# Fitting a minibinder to the manganese transport regulator

An arginine reaches out from a strand of the manganese transport regulator of Bacillota, our target, and meets the aspartates of an 80-residue minibinder. Beside it lies a surface of isoleucines and acidic side chains, covered mainly by the binder's third and fourth helices. All structures and changes in binding described here are computed predictions, not measurements.

Target sequence: MPTPSMEDYLERIYTLIQEKGYARVSDIAEALEVQPSSVTKMIQKLDKDEYLIYEKYRGLILTPKGENIGKKLVDRHTLLEEFLRMIGIEDEKLIYQDVEGIEHHLSWESIDAIQRLVMYLKQDKEFIDKFNELKKALDDQDLV

Starting binder: GRAQRRRLFERFIDNGQLDLSDEEGERIVRREAGDDDEMFEDMKYDFRVFKRIVRAYREAGDEEALQRALRRFLKFFFDQ

Modelled complex:
């Protein structure tokens, strides 16, 4: 099971491959704002754990294990952003920051529960509107 | 060089030669490289990666994903 740091790498590698068709050590280092030597060490660990296949000086290929978890991690990020928007958070910078801060700390059971809740709420616009009316009322009273 | 190596692995893919043993693969790689020891070593590394990809995706049982991974291998390792 990947650690939070391993998750950040797998999520970013997956995204880079989807966007550019490849993920080089330098691209990963830039995206994560870490040193290339740190990237190389993590990639070697991910290779050993069979999330990817890495060959120095040539590149890396995700395995099915790596692709499956990479896609799940991207989908988790997107779901949590959608969840925050649905409960009334409007600031996109705050949404991104909060999702980045919490996404590694939720169990997959909790993520699945949030997914079901989001699916349910998307079908019930009246509930969402009433929920946001409550938020507005509480914000008008809120001392924080 | 690189173009020759790409053509070898493209032939493996096109001919369905995805289950070569280490010995079979090394013999083919040696024959392809001839006297070029540097190319032989490069092709041996490429073959190890090729086998790892095939093994990983065959265990998943998704032939379309395997073919996508092999095309990405050709592009990522040889077209750059």
């Amino acid at each position: 099971m990947p650690t939070p740091s391993m998750e950040d790498y797998l999520e970013r590698i997956y995204t880079l491959i989807q966007e550019k068709g490849y993920a080089r050590v330098s691209d990963i280092a830039e995206a994560l704002e870490v040193q290339p030597s740190s990237v190389t060490k993590m990639i070697q660990k991910l290779d050993k754990d069979e999330y990817l296949i890495y060959e120095k000086y040539r590149g890396l290929i995700l395995t099915p294990k790596g692709e499956n978890i990479g896609k799940k991690l991207v989908d988790r990020h997107t779901l949590l952003e959608e969840f925050l928007r649905m409960i009334g958070i409007e600031d996109e910078k705050l949404i991104y920051q909060d999702v980045e801060g919490i996404e590694h700390h939720l169990s997959w059971e909790s993520i699945d529960a949030i997914q079901r809740l989001v699916m349910y709420l998307k079908q019930d616009k009246e509930f969402i509107d009433k929920f946001n009316e409550l938020k507005k009322a509480l914000d008008d009273q809120d001392l924080v | 060089g690189r173009a020759q190596r790409r053509r070898l692995f493209e032939r493996f893919i096109d001919n369905g030669q995805l289950d070569l043993s280490d010995e079979e693969g090394e013999r083919i790689v040696r024959r392809e490289a001839g006297d070029d020891d540097e190319m032989f070593e490069d092709m041996k590394y490429d073959f190890r990666v090729f086998k790892r990809i095939v093994r990983a995706y065959r265990e998943a049982g998704d032939e379309e994903a395997l073919q996508r991974a092999l095309r990405r291998f050709l592009k990522f390792f040889f077209d750059q």

Each design adds substitutions to the current lead, the best-ranked binder so far, and is compared with it. Substitutions always refer to the binder.

## Helix 3 across the target's strands

In the starting binder, Ile53 rests against the target's own Ile53, while Tyr57 hydrogen-bonds to the backbone of target Leu62 and lies against Thr63 and Pro64. If we introduce I53V+Y57S, does predicted binding go down?

Yes, it drops steeply, and no reliable bound arrangement emerges. Both side chains shrink, probably giving up packing and the reach needed for that hydrogen bond, but their effects cannot be separated.

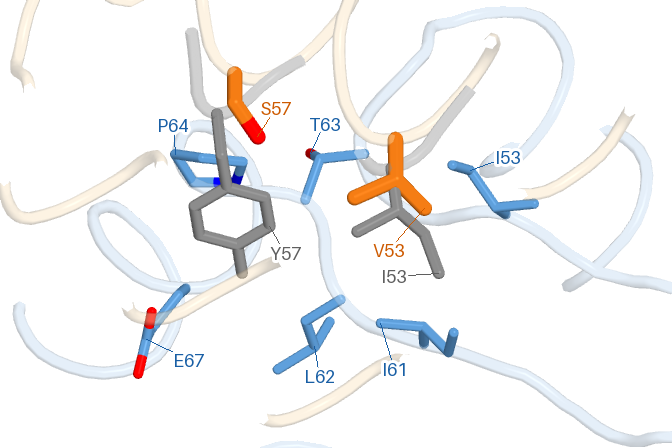
I53V+Y57S near target Ile53, Leu62, Thr63 and Pro64, with old side chains gray, new ones orange and target residues blue. Each close-up shows one of several predicted models, with close polar atoms joined by dashes; the text goes by what most predictions agree on, which may be fewer bonds.

Binder Val49 leans on target Glu55. Does V49H make a better binder, a worse one or an equivalent one?

A worse one, by prediction. The histidine cannot be placed with confidence, so we can only suspect that its larger, more polar ring fits poorly where valine sits.

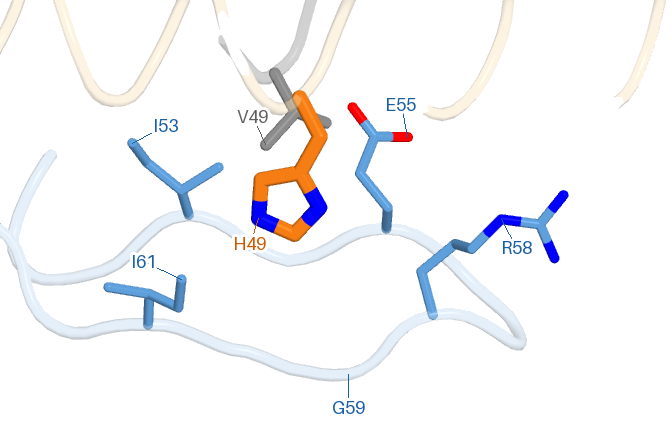
V49H beside target Ile53, Glu55 and Arg58.

Return to binder Ile53, against target Ile53, and binder Tyr57, along target Leu62 to Pro64. What would you expect from I53D+Y57M?

Expect much weaker binding, with no trustworthy picture of the complex. Aspartate brings charge to a greasy contact and methionine lacks tyrosine's hydroxyl, so either could be responsible. The starting binder remains the current lead.

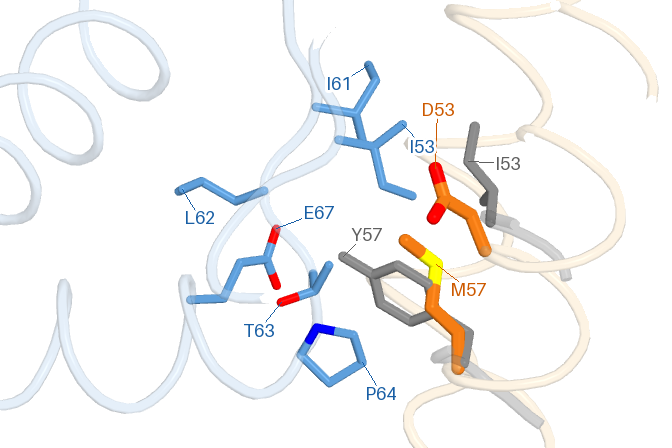
I53D+Y57M laid onto the earlier design's pose, near target Ile53, Leu62, Thr63 and Pro64.

## The rim and outer surface

Neither Arg48 on binder helix 3 nor Lys75 on helix 4 holds a steady contact with the target. How would R48N+K75F change engagement?

It strengthens predicted engagement, and this design becomes the current lead. Phe75 settles against Gly21 and Tyr22 in a target loop, while Asn48 has no lasting partner. Binder Gln80 also gains contact with target Tyr22, and binder Phe76 leaves target Ile61. Covering the loop may help, but neither substitution can be credited alone.

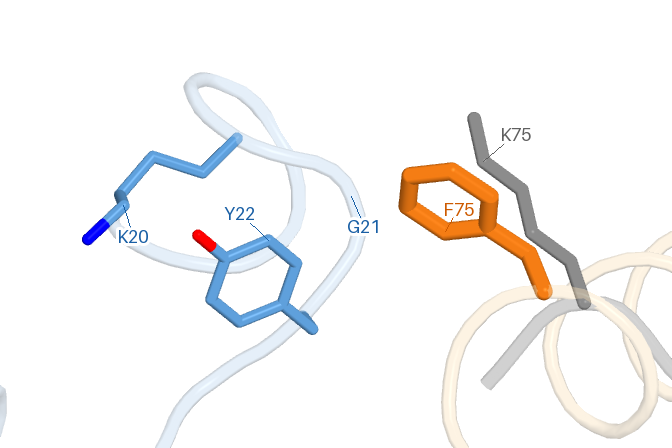
K75F beside target Lys20, Gly21 and Tyr22.

Binder Glu10, on helix 1, and Phe40, on helix 3, also lack steady target partners. What does E10K+F40Y do to the strength of the complex?

Nothing notable in the prediction, so the pair is not kept. Neither new residue engages the target, which probably explains why even a charge reversal passes unnoticed.

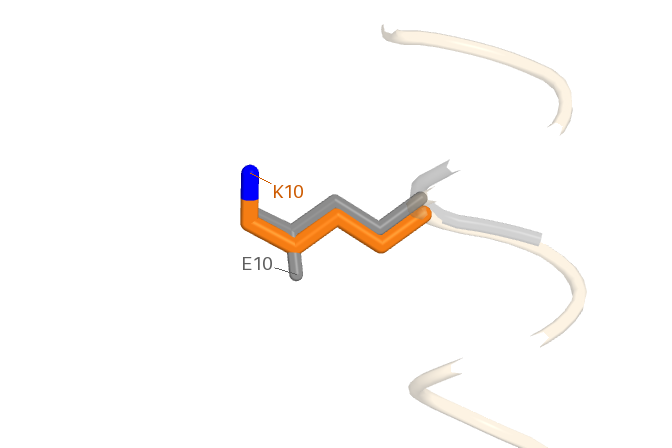
E10K, with no target residue near enough to be drawn.

Binder Ala56 sets its methyl group against target Thr63. Could A56V boost affinity?

No, it is predicted to reduce binding. Valine touches target Pro64 as well as Thr63, and binder Phe76 regains target Ile61. These contacts do not explain the loss, a reminder that touching more of the target need not help.

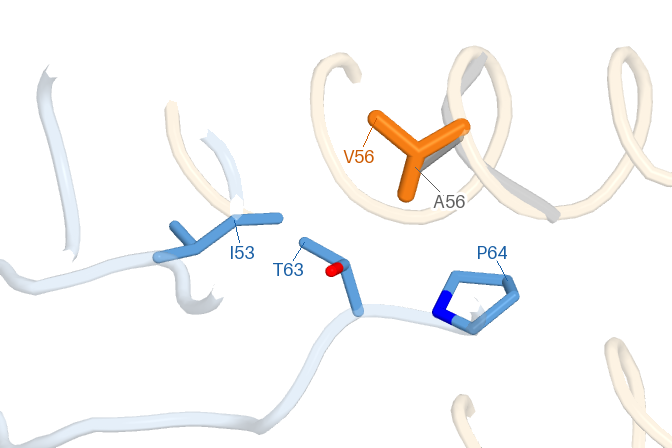
A56V near target Ile53, Thr63 and Pro64.

## Helix 4 around target Tyr22 and Ile61

In the current lead, Phe76 spreads over target Tyr22, Ala23, Arg24, Gly59 and Leu60. If we introduce F76V, does binding go down?

No, predicted binding goes up, and the substitution is carried forward. Val76 nestles against target Tyr22, Gly59 and Ile61, although binder Tyr45 loses its packing with target Glu55, as does binder Phe77 with target Ile61. A compact side chain may let helix 4 sit more comfortably on the strand.

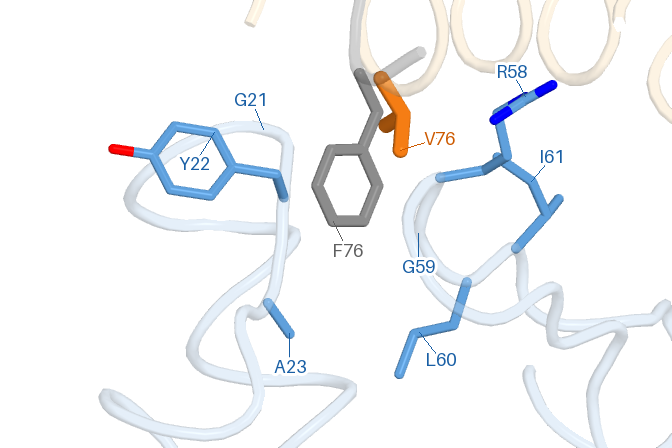
F76V among target Tyr22, Gly59, Leu60 and Ile61.

With binder Val76 now against target Tyr22, Gly59 and Ile61, consider V76M: better, worse or equivalent?

Far worse, the prediction says. Methionine keeps those partners and adds target Leu60, which phenylalanine also touches. Both larger residues rank below valine, suggesting that this spot suits a short, branched side chain.

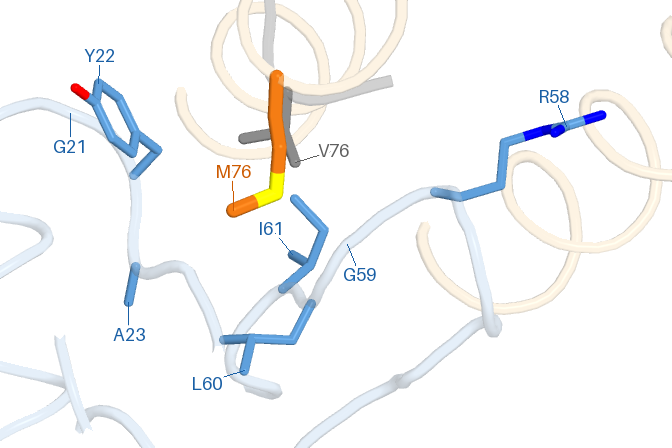
V76M among target Tyr22, Gly59, Leu60 and Ile61.

One turn away, binder Arg72 lies along target Ile17 and Ile61 and forms a salt bridge with Glu67. What should we expect from R72I?

Expect a large loss of binding. Ile72 only grazes target Gly21 and Ile61, and binder Phe75 slips off Gly21, though binder Tyr45 gains packing and a hydrogen bond with target Glu55. Arginine probably does double duty, packing with its long stem and pairing with its charged tip, and isoleucine has neither the reach nor the charge.

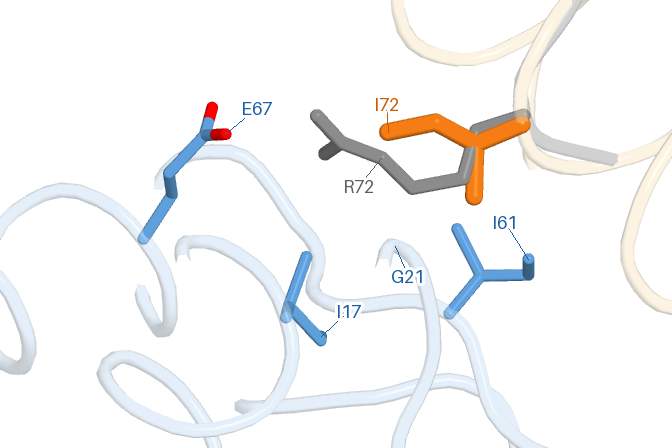
R72I near target Ile17, Gly21, Ile61 and Glu67.

## The strand face from target Ile53 to Arg58

Binder Asp42 makes a salt bridge with target Arg58, the arginine we began with. How would D42E alter engagement?

It leaves modelled engagement about the same, so aspartate stays. Glutamate preserves the bridge, and flexible side chains presumably absorb the extra length.

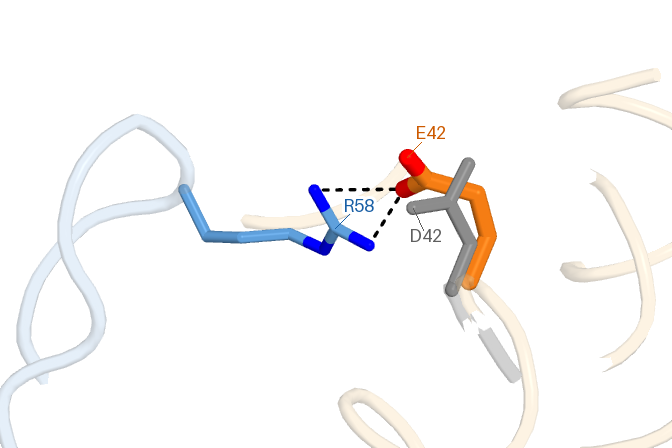
D42E beside target Arg58.

Binder Tyr45 only brushes target Glu55 and Arg58 in the current lead. What does Y45V do to the strength of the complex?

It is predicted to strengthen it, and this design takes over as the current lead. Val45 rests against target Glu55. A small nonpolar group seems to meet the carbon stem of that glutamate more readily than a bulky ring does.

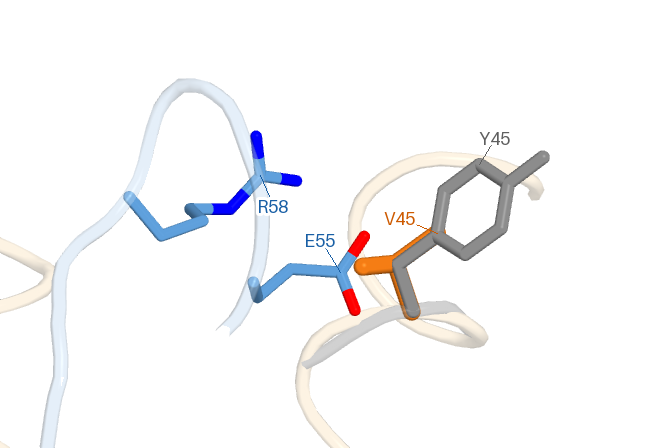
Y45V beside target Glu55 and Arg58.

Binder Ile53 sits against target Ile53 and Ile61. Could I53F raise affinity?

No, computed binding falls. Phenylalanine keeps the same partners, and binder Phe77 gains target Ile61. However, binder Tyr57 loses a hydrogen bond to target Glu67, while binder Arg72 and Val76 lose target Ile17 and Gly59, respectively. The ring's bulk probably nudges its neighbours out of position.

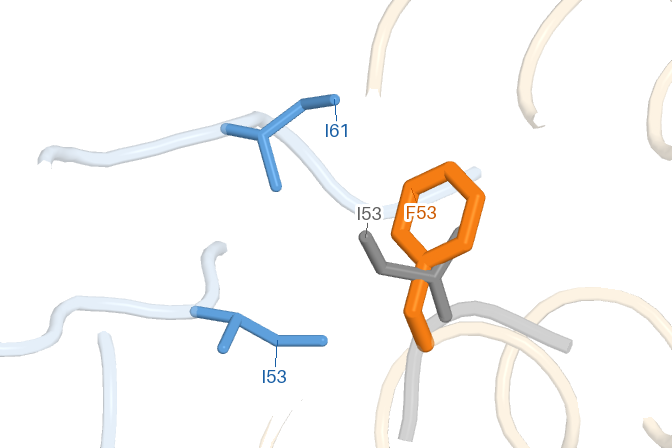
I53F against target Ile53 and Ile61.

Binder Asp46 forms a salt bridge with target Arg58, and binder Phe77 covers target Glu55, Arg58 and Gly59. If we introduce D46Q+F77G, does binding decline?

Yes, it declines in the prediction. Gln46 touches Arg58 without pairing charges, and Gly77 hardly reaches it. Binder Asp42 also loses a backbone hydrogen bond to that arginine. Binder Val45 gains contact with Arg58, and binder Arg5 no longer holds a like charge nearby, but these apparently do not compensate. The cost could come from the missing charge, the missing ring or both.

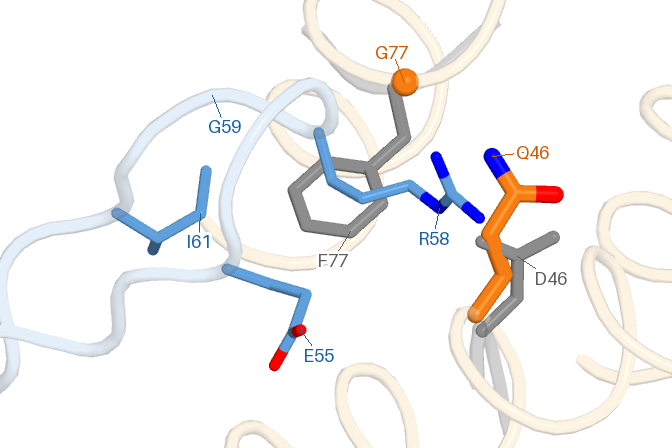
D46Q+F77G near target Glu55, Arg58 and Gly59.

## Around the perimeter of the site

Binder Ala56 still touches target Thr63. Is the design with A56I better, worse or equivalent?

Equivalent in predicted binding, so alanine stays. Ile56 reaches target Glu50, Ile53 and Thr63. Binder Arg52 adds a hydrogen bond to the backbone of target Asp47, and binder Arg55 a salt bridge to target Glu50, while binder Ile53 loses target Ile61. Gains and losses may cancel.

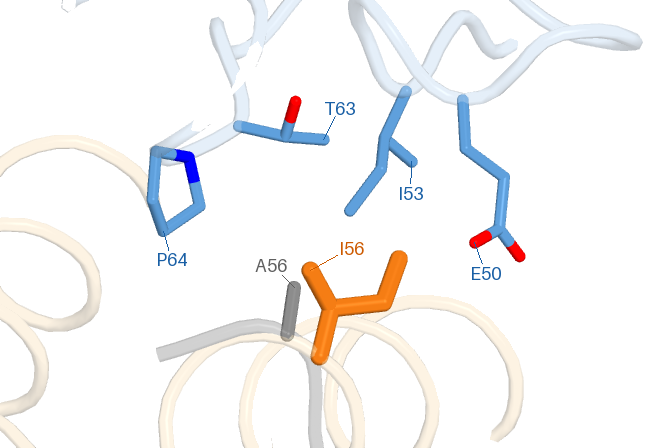
A56I near target Glu50, Ile53 and Thr63.

Binder Arg52 pairs its charge with target Asp47 and lies across target Ile53. What would you anticipate from R52W?

Expect weaker binding. Tryptophan contacts target Glu50, Ile53 and Thr63 but cannot make the salt bridge. Binder Val49, Ile53 and Ala56 also come away from target Glu55, Ile53 and Thr63, respectively, suggesting that the large ring unsettles helix 3.

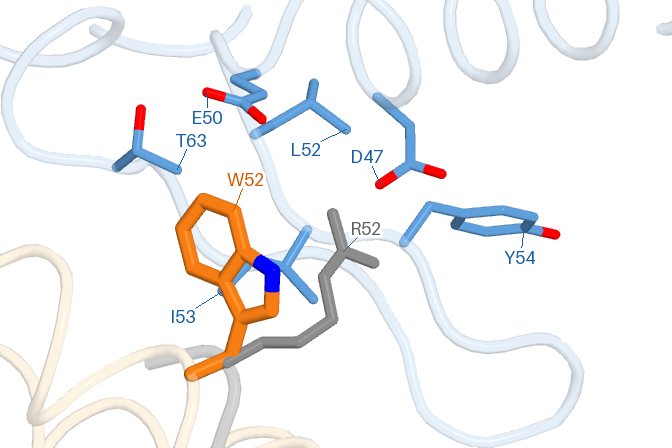
R52W near target Asp47, Glu50, Ile53 and Thr63.

Binder Phe75 rests on target Gly21 and Tyr22. How would F75R affect engagement?

Predicted engagement is essentially unchanged, and phenylalanine is retained. Arg75 merely skims Gly21, so the ring's packing appears dispensable here. That cautions against attributing the earlier gain from R48N+K75F to aromatic contact.

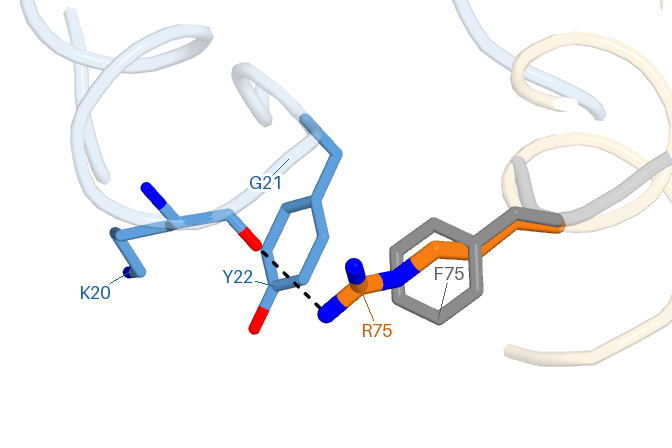
F75R beside target Lys20, Gly21 and Tyr22.

Back at binder Ala56, next to target Thr63, what does A56T do to the complex?

Nothing notable to its computed strength, and the current lead stands. Threonine touches target Thr63 and Pro64, just as valine does in an earlier design that loses ground. With isoleucine also tolerated, size alone cannot explain this position.

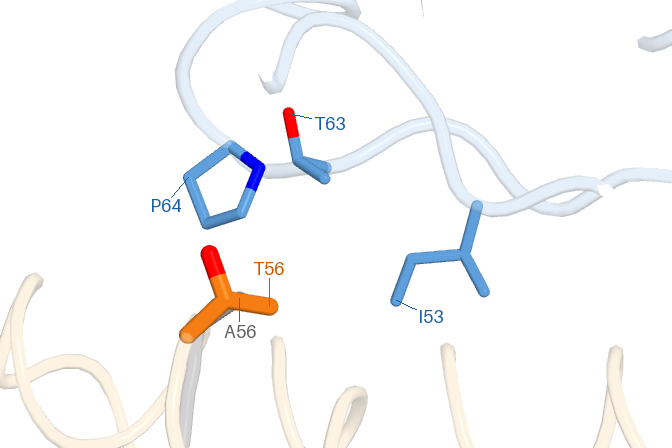
A56T near target Ile53, Thr63 and Pro64.

Binder Asp42 holds target Arg58 through a salt bridge and a backbone hydrogen bond. Could D42Q improve affinity?

No, binding is predicted to stay level, and the substitution is not adopted. Glutamine keeps the backbone bond and replaces the bridge with a hydrogen bond. A neutral polar partner seems sufficient, perhaps because binder Asp46 still supplies a negative charge.

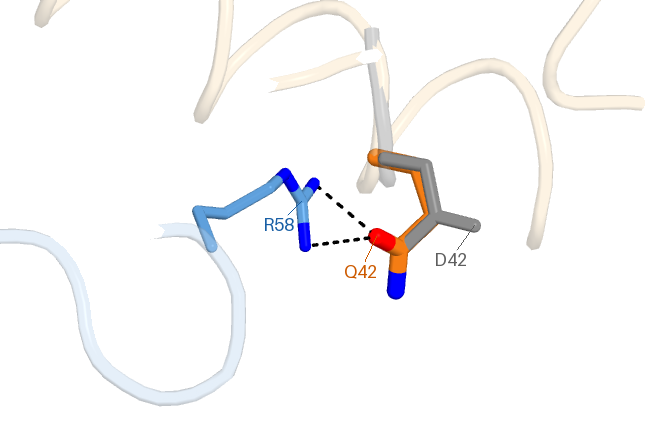
D42Q beside target Arg58.

## The interface as a whole

The best design of the series carries Y45V+R48N+K75F+F76V. It ranks far above the starting binder in predicted binding, and its interface is modelled with confidence.

Final binder: GRAQRRRLFERFIDNGQLDLSDEEGERIVRREAGDDDEMFEDMKVDFNVFKRIVRAYREAGDEEALQRALRRFLFVFFDQ

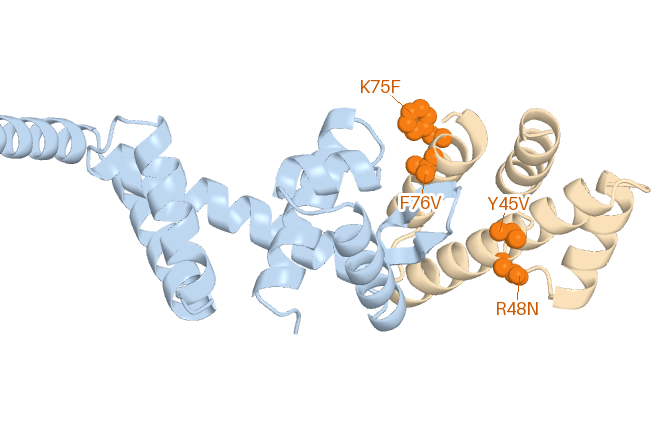
The whole final complex, with the target pale blue, the binder pale orange and side chains that differ from the start as orange spheres.

Against this target's strands, the predictions favor compact nonpolar side chains: valines at binder positions 45 and 49 for target Glu55, valine at 76 for target Gly59 and Ile61, and isoleucine at 53 for target Ile53 and Ile61. Around them, they favor binder Arg52 and Arg72, which combine packing with salt bridges to target Asp47 and Glu67, respectively.

Binder Tyr57, along target Leu62 to Pro64, also looks worth keeping, as do binder Asp46 and Phe77 at target Arg58, although that evidence comes only from paired substitutions. There is more freedom elsewhere on the binder: position 42 accepts an acid or glutamine, 75 accepts phenylalanine or arginine, and 56 tolerates isoleucine or threonine with no gain over alanine.

The predictions argue against adding bulk at positions 45, 49, 53 and 76, placing valine at 56, and trading the salt-bridging arginines for hydrophobic residues. On this surface they favor a side chain that fits over one that simply touches more.